# A minibinder on the surface of UPF0102 protein GX276_04495

The binder covers a surface of UPF0102 protein GX276_04495, from a Clostridiaceae bacterium, where several strands meet flanking helices and loops. Leucines, valines and tyrosines make up much of this patch, interspersed with charged side chains.

Target sequence: MRTLTCKQNIIKGQVAEQAAVDYLVGLGYQILARNYRVHRLGELDLIAELEGKLTVVEVKARHRADLYGGLESSITPAKLRRIRRTTSFYLQENRLMHKDVYILAIFVKIDQWGKSTELSVVPIEWR

Starting sequence of the 90-residue helical minibinder: NKKKKILRELLFLLMDLFKELKKASPEEKKKLLKKFLEKMKEVFEKHGVDNSKAKELIKKVDKLFEKANGKNLGRSLFKKIFNLMNKAQQ

Co-folded model of the target and the binder:
């Protein structure tokens, strides 16, 4: 029972990530990294750049991407703290501490057949 | 594709707006919101778009700014504006 649910969530996450990538590339972004992981610190789903602006993207698969009430519960203070720390590490490691950085969430609606149908872009933080 | 270019430029403007709103005094916030609406208009004009849809989008964004009345200029407002922009460019 939980094994099937875990597999479905992994597949939905992969579909949502690809949809977010396609969306960003369609806008002209260059994807610099996917699933950037720092041991004991955290991971970033996507790191992208366009016109000298770095954007860190957290991707979430949802049945209803237009449900605003789920945004706060989907990105907890602890998760945001890990995203900030991992982003700072990435900037330092790549000598990009001078860059403007935006942190966004992309919520991707996944239908019952596992297909992405809608995206919602939400700011998390910017500096 | 013209629609994608417009959406990209509007997204950059929106991100820059909210970045500056976080630093701004209350007086500066109102000026930033007005300037943003003018920049939206300039983006559409730059791409040769001056139609009722573009004007309606700008009006809807202006109404959202008026409802906010200098308050709650954060994530919820950003979401509403970008959803309008994204829908208008489909």
């Amino acid at each position: 029972m939980r094994t099937l649910t875990c597999k479905q969530n992994i597949i939905k996450g992969q579909v949502a990530e690809q949809a977010a990538v396609d969306y960003l590339v369609g806008l002209g972004y260059q994807i610099l990294a996917r699933n950037y992981r720092v041991h004991r610190l955290g991971e970033l789903d996507l790191i992208a750049e366009l016109e000298g602006k770095l954007t860190v993207v957290e991707v979430k698969a949802r049945h209803r991407a237009d449900l605003y009430g789920g945004l706060e519960s989907s990105i907890t203070p602890a998760k945001l703290r890990r995203i900030r720390r991992t982003t700072s590490f990435y900037l330092q490691e790549n000598r990009l501490m001078h860059k403007d950085v935006y942190i966004l969430a992309i919520f991707v609606k996944i239908d019952q057949w596992g297909k992405s149908t809608e995206l919602s872009v939400v700011p998390i933080e910017w500096r | 594709n013209k629609k994608k270019k417009i959406l990209r430029e509007l997204l950059f403007l929106l991100m820059d707006l909210f970045k500056e709103l976080k630093k701004a005094s209350p007086e500066e916030k109102k000026k930033l919101l007005k300037k943003f609406l003018e920049k939206m208009k300039e983006v559409f004009e730059k791409h040769g778009v001056d139609n009722s849809k573009a004007k309606e989008l700008i009006k809807k964004v202006d109404k959202l700014f008026e409802k906010a009345n200098g308050k709650n200029l954060g994530r919820s407002l950003f979401k509403k504006i970008f959803n309008l922009m994204n829908k208008a460019q489909q």

Every structure and binding effect described here is a computed prediction, not a measurement. Each variant adds one mutation to the baseline, the best design up to that point, and is compared with it. Mutated positions always belong to the binder.

## 1. V to A at position 49

V49 lies in a binder loop. The starting design has no reliable placement on the target, so no contacts can be assigned to it. The variant scores level with the baseline and is set aside. Its placement is also uncertain, which leaves no contacts to interpret.

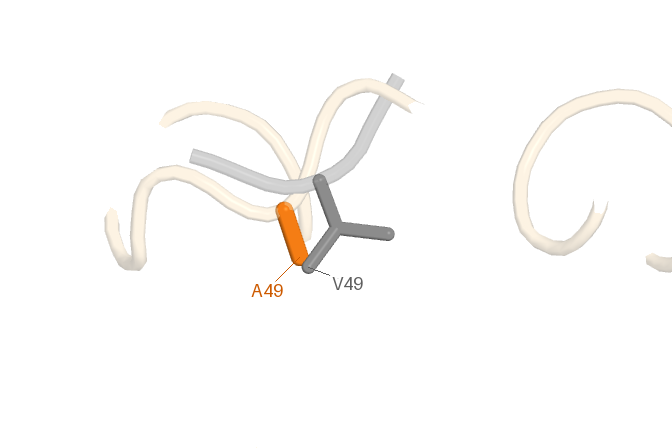
V to A at position 49, with the old side chain gray and the new one orange; target residues, blue in close-ups, are too distant to be drawn here. Dashes in these pictures mark polar contacts in a single prediction; the text follows the consensus of the predictions, so the two can differ.

## 2. K to A at position 19

This mutation removes a long, positively charged side chain from helix 1, where K19 has no established partner. The score is essentially unchanged, and lysine stays. With A19, the model still cannot place the binder reliably.

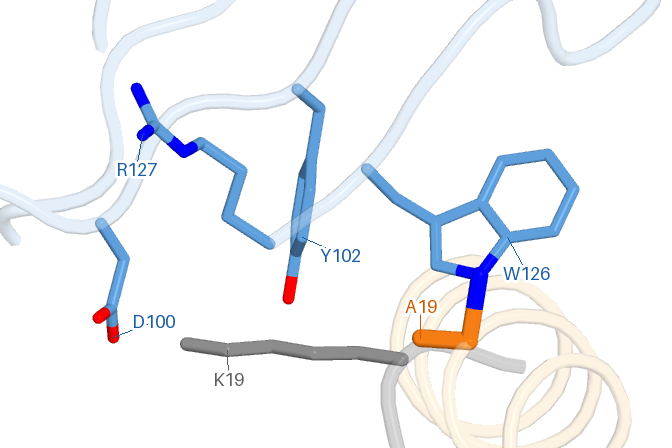
K to A at position 19, with target residues D100, Y102, W126 and R127.

## 3. F to W at position 82

F82, in helix 4, likewise has no dependable contacts, and the mutation enlarges its aromatic ring system. The variant scores about the same as the baseline and is not retained. W82 is modelled against target Y23 and V121, with a hydrogen bond to Y23, but these local contacts bring no overall gain.

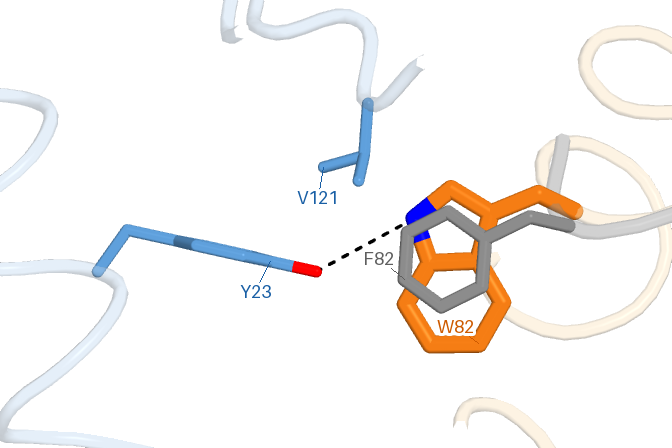
F to W at position 82, with target residues Y23 and V121.

## 4. F to H at position 18

In helix 1, F18 has no defined partner, and histidine gives the position a smaller, polar ring. This variant scores far above the baseline and replaces it.

H18 rests against target P123, I124 and E125, where a strand runs into a loop. Histidine plausibly suits this mixed site because its flat ring can lie against proline while tolerating a nearby carboxylate better than phenylalanine does. Without a reliable earlier placement, the source of the gain remains an inference.

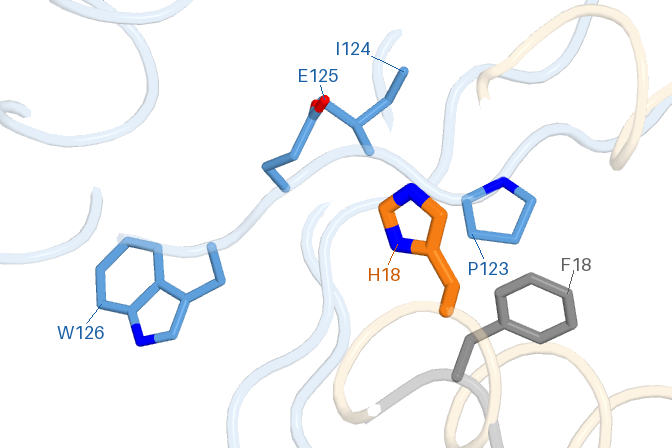
F to H at position 18, with target residues P123, I124, E125 and W126.

## 5. F to A at position 12

In the baseline carrying H18, F12 of helix 1 lies against target L50, E51 and K53. Cutting it back to alanine puts the variant far below the baseline, so F12 stays. The binder no longer has a dependable placement. The ring probably acts as an anchor, covering the leucine and the hydrocarbon portions of the two charged side chains in a way that a methyl group cannot.

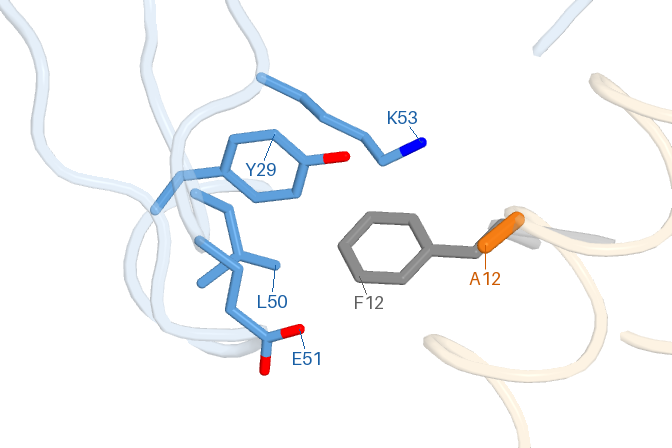
F to A at position 12, with target residues Y29, L50, E51 and K53.

## 6. H to Y at position 18

H18 touches target P123, I124 and E125, and tyrosine offers them a larger ring with a hydroxyl group. The result scores far below the baseline, and histidine is kept.

Y18 still meets P123 and E125 but loses I124. Binder D16 gains contact with target Y102, while binder F12 loses target E51. Binder R75 loses both its contact with target I124 and its hydrogen bond to the backbone of target I75. Since phenylalanine and tyrosine both fare much worse than histidine, a six-membered ring may be too bulky for the binder to seat well.

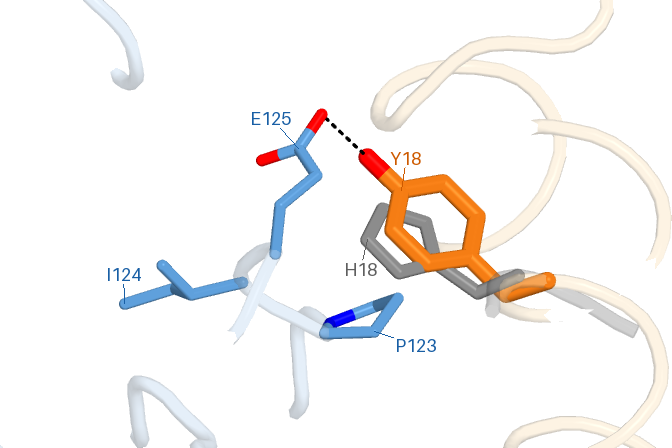
H to Y at position 18, with target residues P123, I124 and E125.

## 7. M to S at position 15

M15 extends from helix 1 onto Y102 and L104 in a target strand. With a short, polar serine there, the design scores far below the baseline, and methionine remains.

S15 touches Y102 but no longer reaches L104. Binder L11, L14 and D16 gain contacts with target L104, P123 and Y102, respectively, while binder F12 loses target E51. These rearrangements apparently cannot replace methionine's coverage of the hydrophobic strand surface.

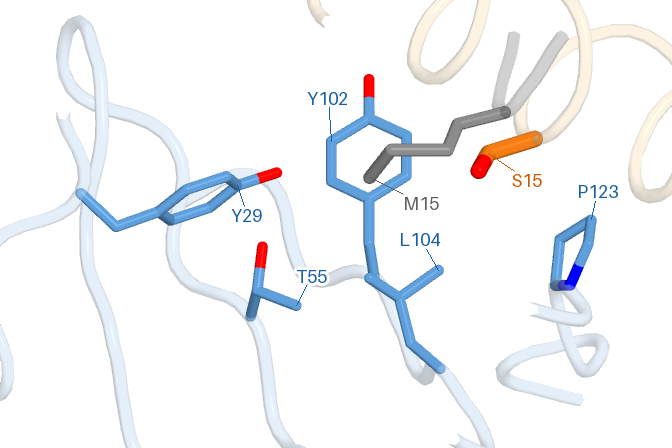
M to S at position 15, with target residues Y29, T55, Y102, L104 and P123.

## 8. N to Y at position 86

N86, toward the end of helix 4, only grazes target Y23 and L119. The tyrosine variant scores below the baseline and is dropped. Y86 makes fuller contact with Y23, so the contacts do not readily explain the decline. The bulky ring may carry a steric cost.

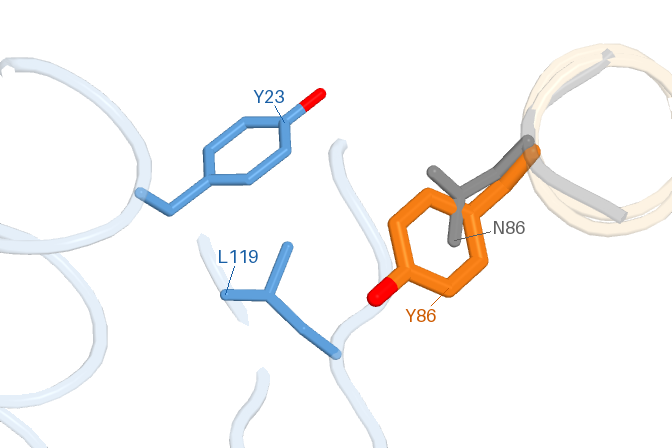
N to Y at position 86, with target residues Y23 and L119.

## 9. K to A at position 79

K79 of helix 4 lies against target S120 and V122, and alanine removes its charge and most of its length. The variant scores above the baseline, so A79 is carried forward with H18.

A79 contacts target Y68. Nearby, binder R75 gains hydrogen bonds to the backbone of target L71 and E72, and its own backbone also bonds to E72. Binder N83 loses a hydrogen bond to target S120. The small side chain seems to let helix 4 settle into a position that serves R75 better.

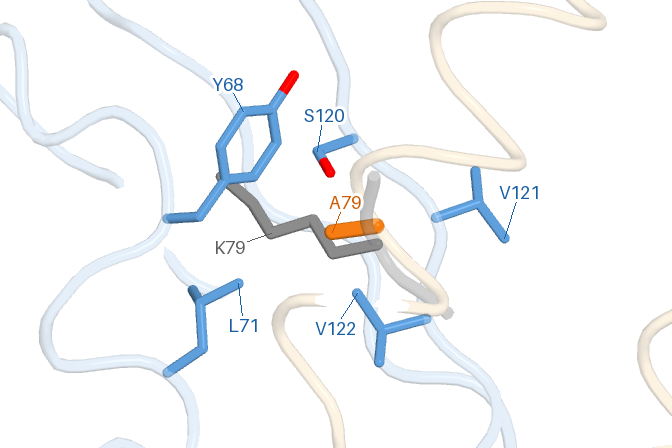
K to A at position 79, with target residues Y68, L71, S120, V121 and V122.

## 10. K to A at position 22

K22 in helix 1 rests against target E125. Shortening it to alanine leaves the score about where it was, and the baseline stands. A22 has no persistent target contact, which suggests that the lysine adds little despite lying beside an opposite charge.

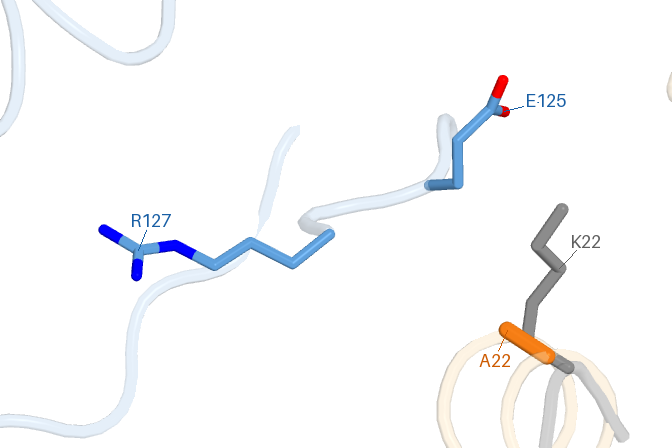
K to A at position 22, with target residues E125 and R127.

## 11. K to L at position 22

Here the lysine beside target E125 becomes a branched, nonpolar residue. The variant scores on a par with the baseline and is not adopted. L22 preserves the contact with E125, while binder R8 loses its packing against target L27. A positive charge at position 22 again appears dispensable.

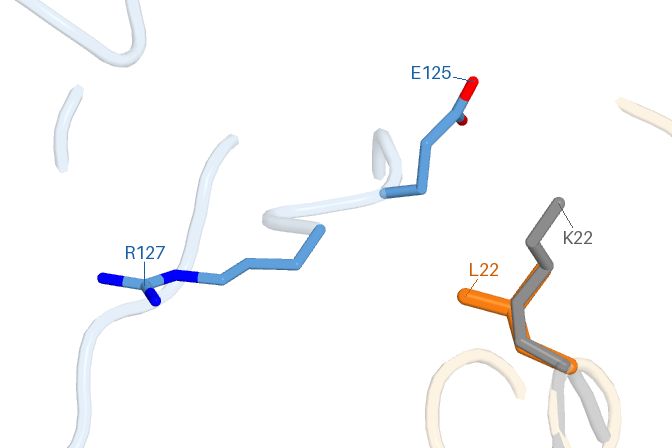
K to L at position 22, with target residues E125 and R127.

## 12. R to D at position 75

R75 in helix 4 hydrogen-bonds to the target backbone at L71, E72 and I75, and its own backbone bonds to E72. It also lies against target L71, E72, V122 and I124. With aspartate, the variant scores far below the baseline, so arginine stays.

D75 retains only the contact with V122. Arginine's long side chain can donate hydrogen bonds to several backbone carbonyls, whereas aspartate has neither the reach nor the donors. Loss of that network probably explains the fall, perhaps compounded by repulsion from target E72.

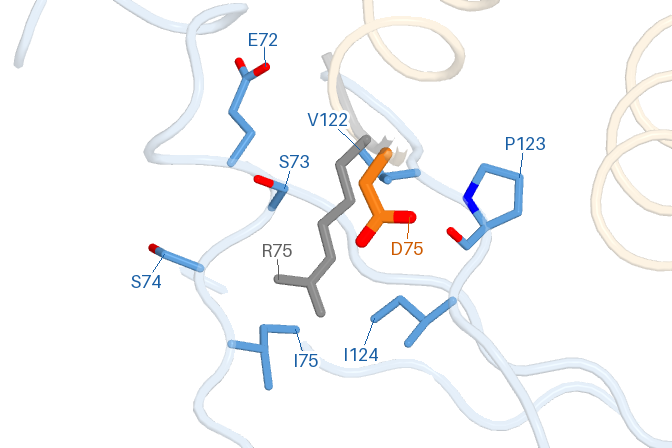
R to D at position 75, with target residues E72, S73, S74, I75, V122, P123 and I124.

## 13. K to I at position 22

Isoleucine, which branches close to the backbone, replaces the K22 that touches target E125. No appreciable change in score follows, and K22 remains. I22 also touches E125, while binder K80 loses contact with target Y68. With lysine, alanine, leucine and isoleucine all comparable, this position looks like a tolerant edge of the interface.

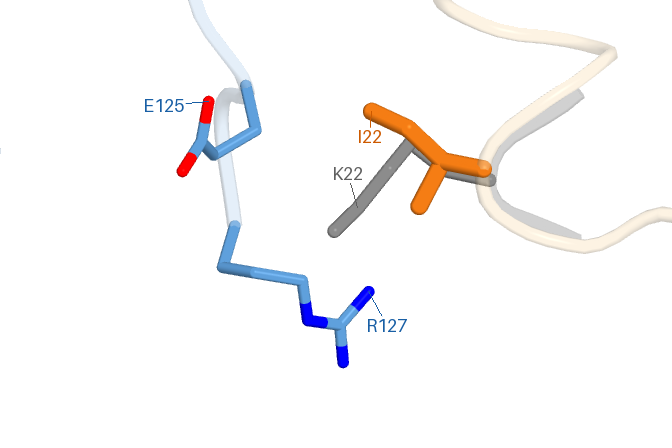
K to I at position 22, with target residues E125 and R127.

## 14. L to I at position 7

L7 in helix 1 sits against L27 of a target helix, and isoleucine keeps its volume while moving the branch point. The variant scores about even with the baseline and is left behind. I7 only brushes target Y23 and L27, and binder N86 loses a hydrogen bond to Y23. These losses appear to cost little overall.

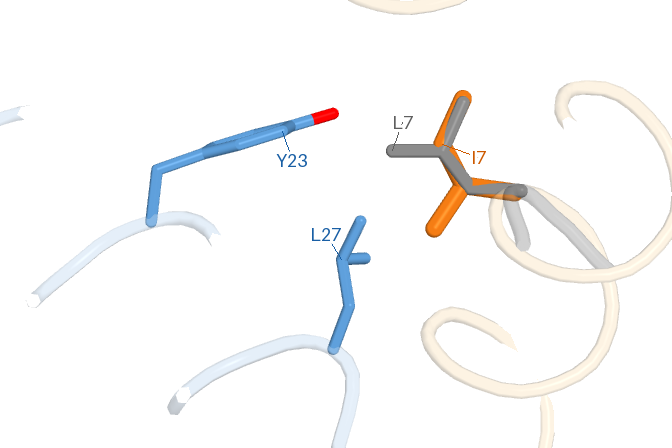
L to I at position 7, with target residues Y23 and L27.

## 15. L to M at position 7

The same leucine, in contact with target L27, becomes a longer, unbranched methionine. This variant scores above the baseline, and M7 joins H18 and A79. The new side chain touches the same partner, L27, so the contacts alone do not explain the gain. Its flexibility may allow a closer fit than either leucine or isoleucine achieves.

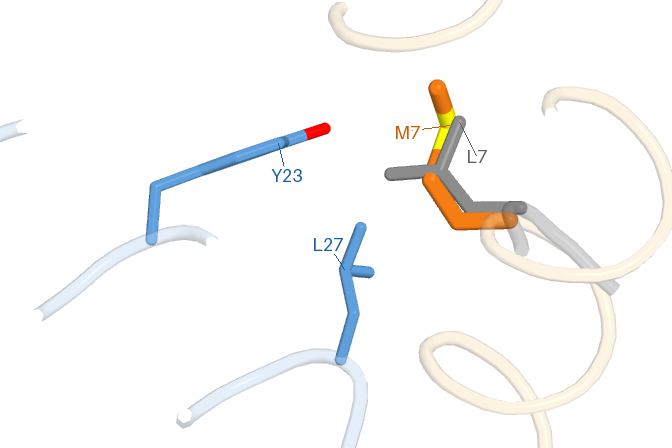
L to M at position 7, with target residues Y23 and L27.

## 16. L to K at position 11

L11 in helix 1 makes only glancing contact with target L27, Y29 and V121. Lysine takes the score far below the baseline, and leucine is retained.

K11 lightly touches target Y23 and L27. Binder M7, F12 and F82 lose contacts with target L27, E51 and Y23, respectively. Meanwhile, binder F12 and D16 gain target Y102, and binder M15 gains target P123. A charge in these largely nonpolar surroundings is probably costly to bury and may disturb the seating of both helices. Light contact does not necessarily mark a tolerant position.

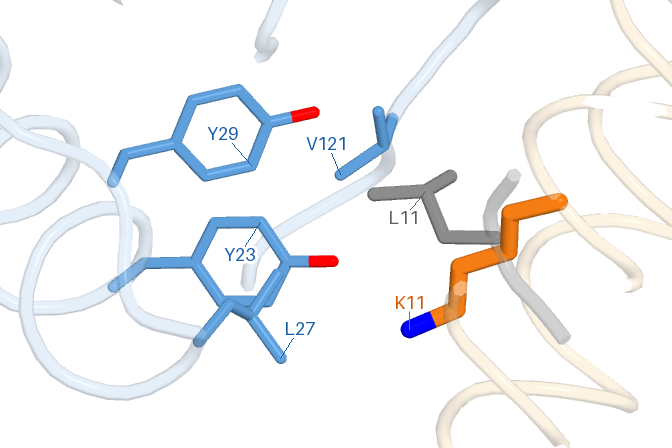
L to K at position 11, with target residues Y23, L27, Y29 and V121.

## The resulting design

The best design combines L to M at position 7, F to H at position 18 and K to A at position 79. It scores far above the starting design, and its interface is predicted with confidence.

Final sequence: NKKKKIMRELLFLLMDLHKELKKASPEEKKKLLKKFLEKMKEVFEKHGVDNSKAKELIKKVDKLFEKANGKNLGRSLFAKIFNLMNKAQQ

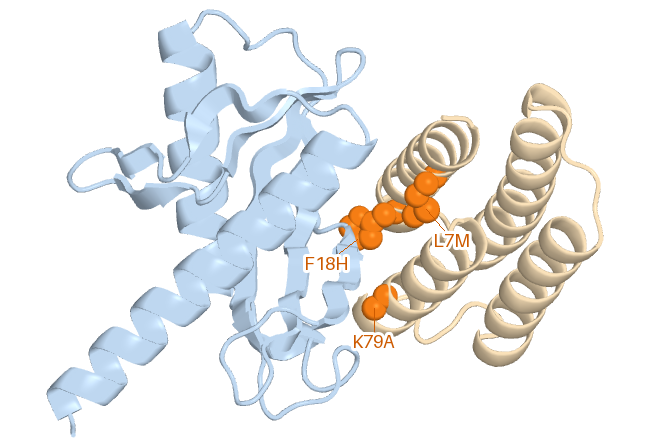
The whole final complex, with the target pale blue, the binder pale orange and the side chains that differ from the start shown as orange spheres.

## What this target wants from a binder

The predictions favor an interface carried by helices 1 and 4. On helix 1, they favor an aromatic ring at position 12 against target L50, E51 and K53, and a long nonpolar side chain at 15 over target Y102 and L104. Compact, polar histidine is preferred at 18, beside target P123 to E125, as are flexible methionine at 7 and nonpolar leucine at 11.

On helix 4, the predictions favor arginine at 75 to bond with the target backbone, together with a small residue at 79 near target Y68. Binder F82 covers target Y23 and L119 to V121 in the model, and tryptophan offers no advantage there in the starting background.

The computed outcomes argue against truncating position 12 or 15, placing a larger ring at 18 or tyrosine at 86, introducing lysine at 11, and exchanging R75 for a short acidic residue. Position 22 leaves room for choice. Overall, predicted binding benefits from keeping the nonpolar surface covered and choosing side chains that leave room for the hydrogen bonds to the target backbone.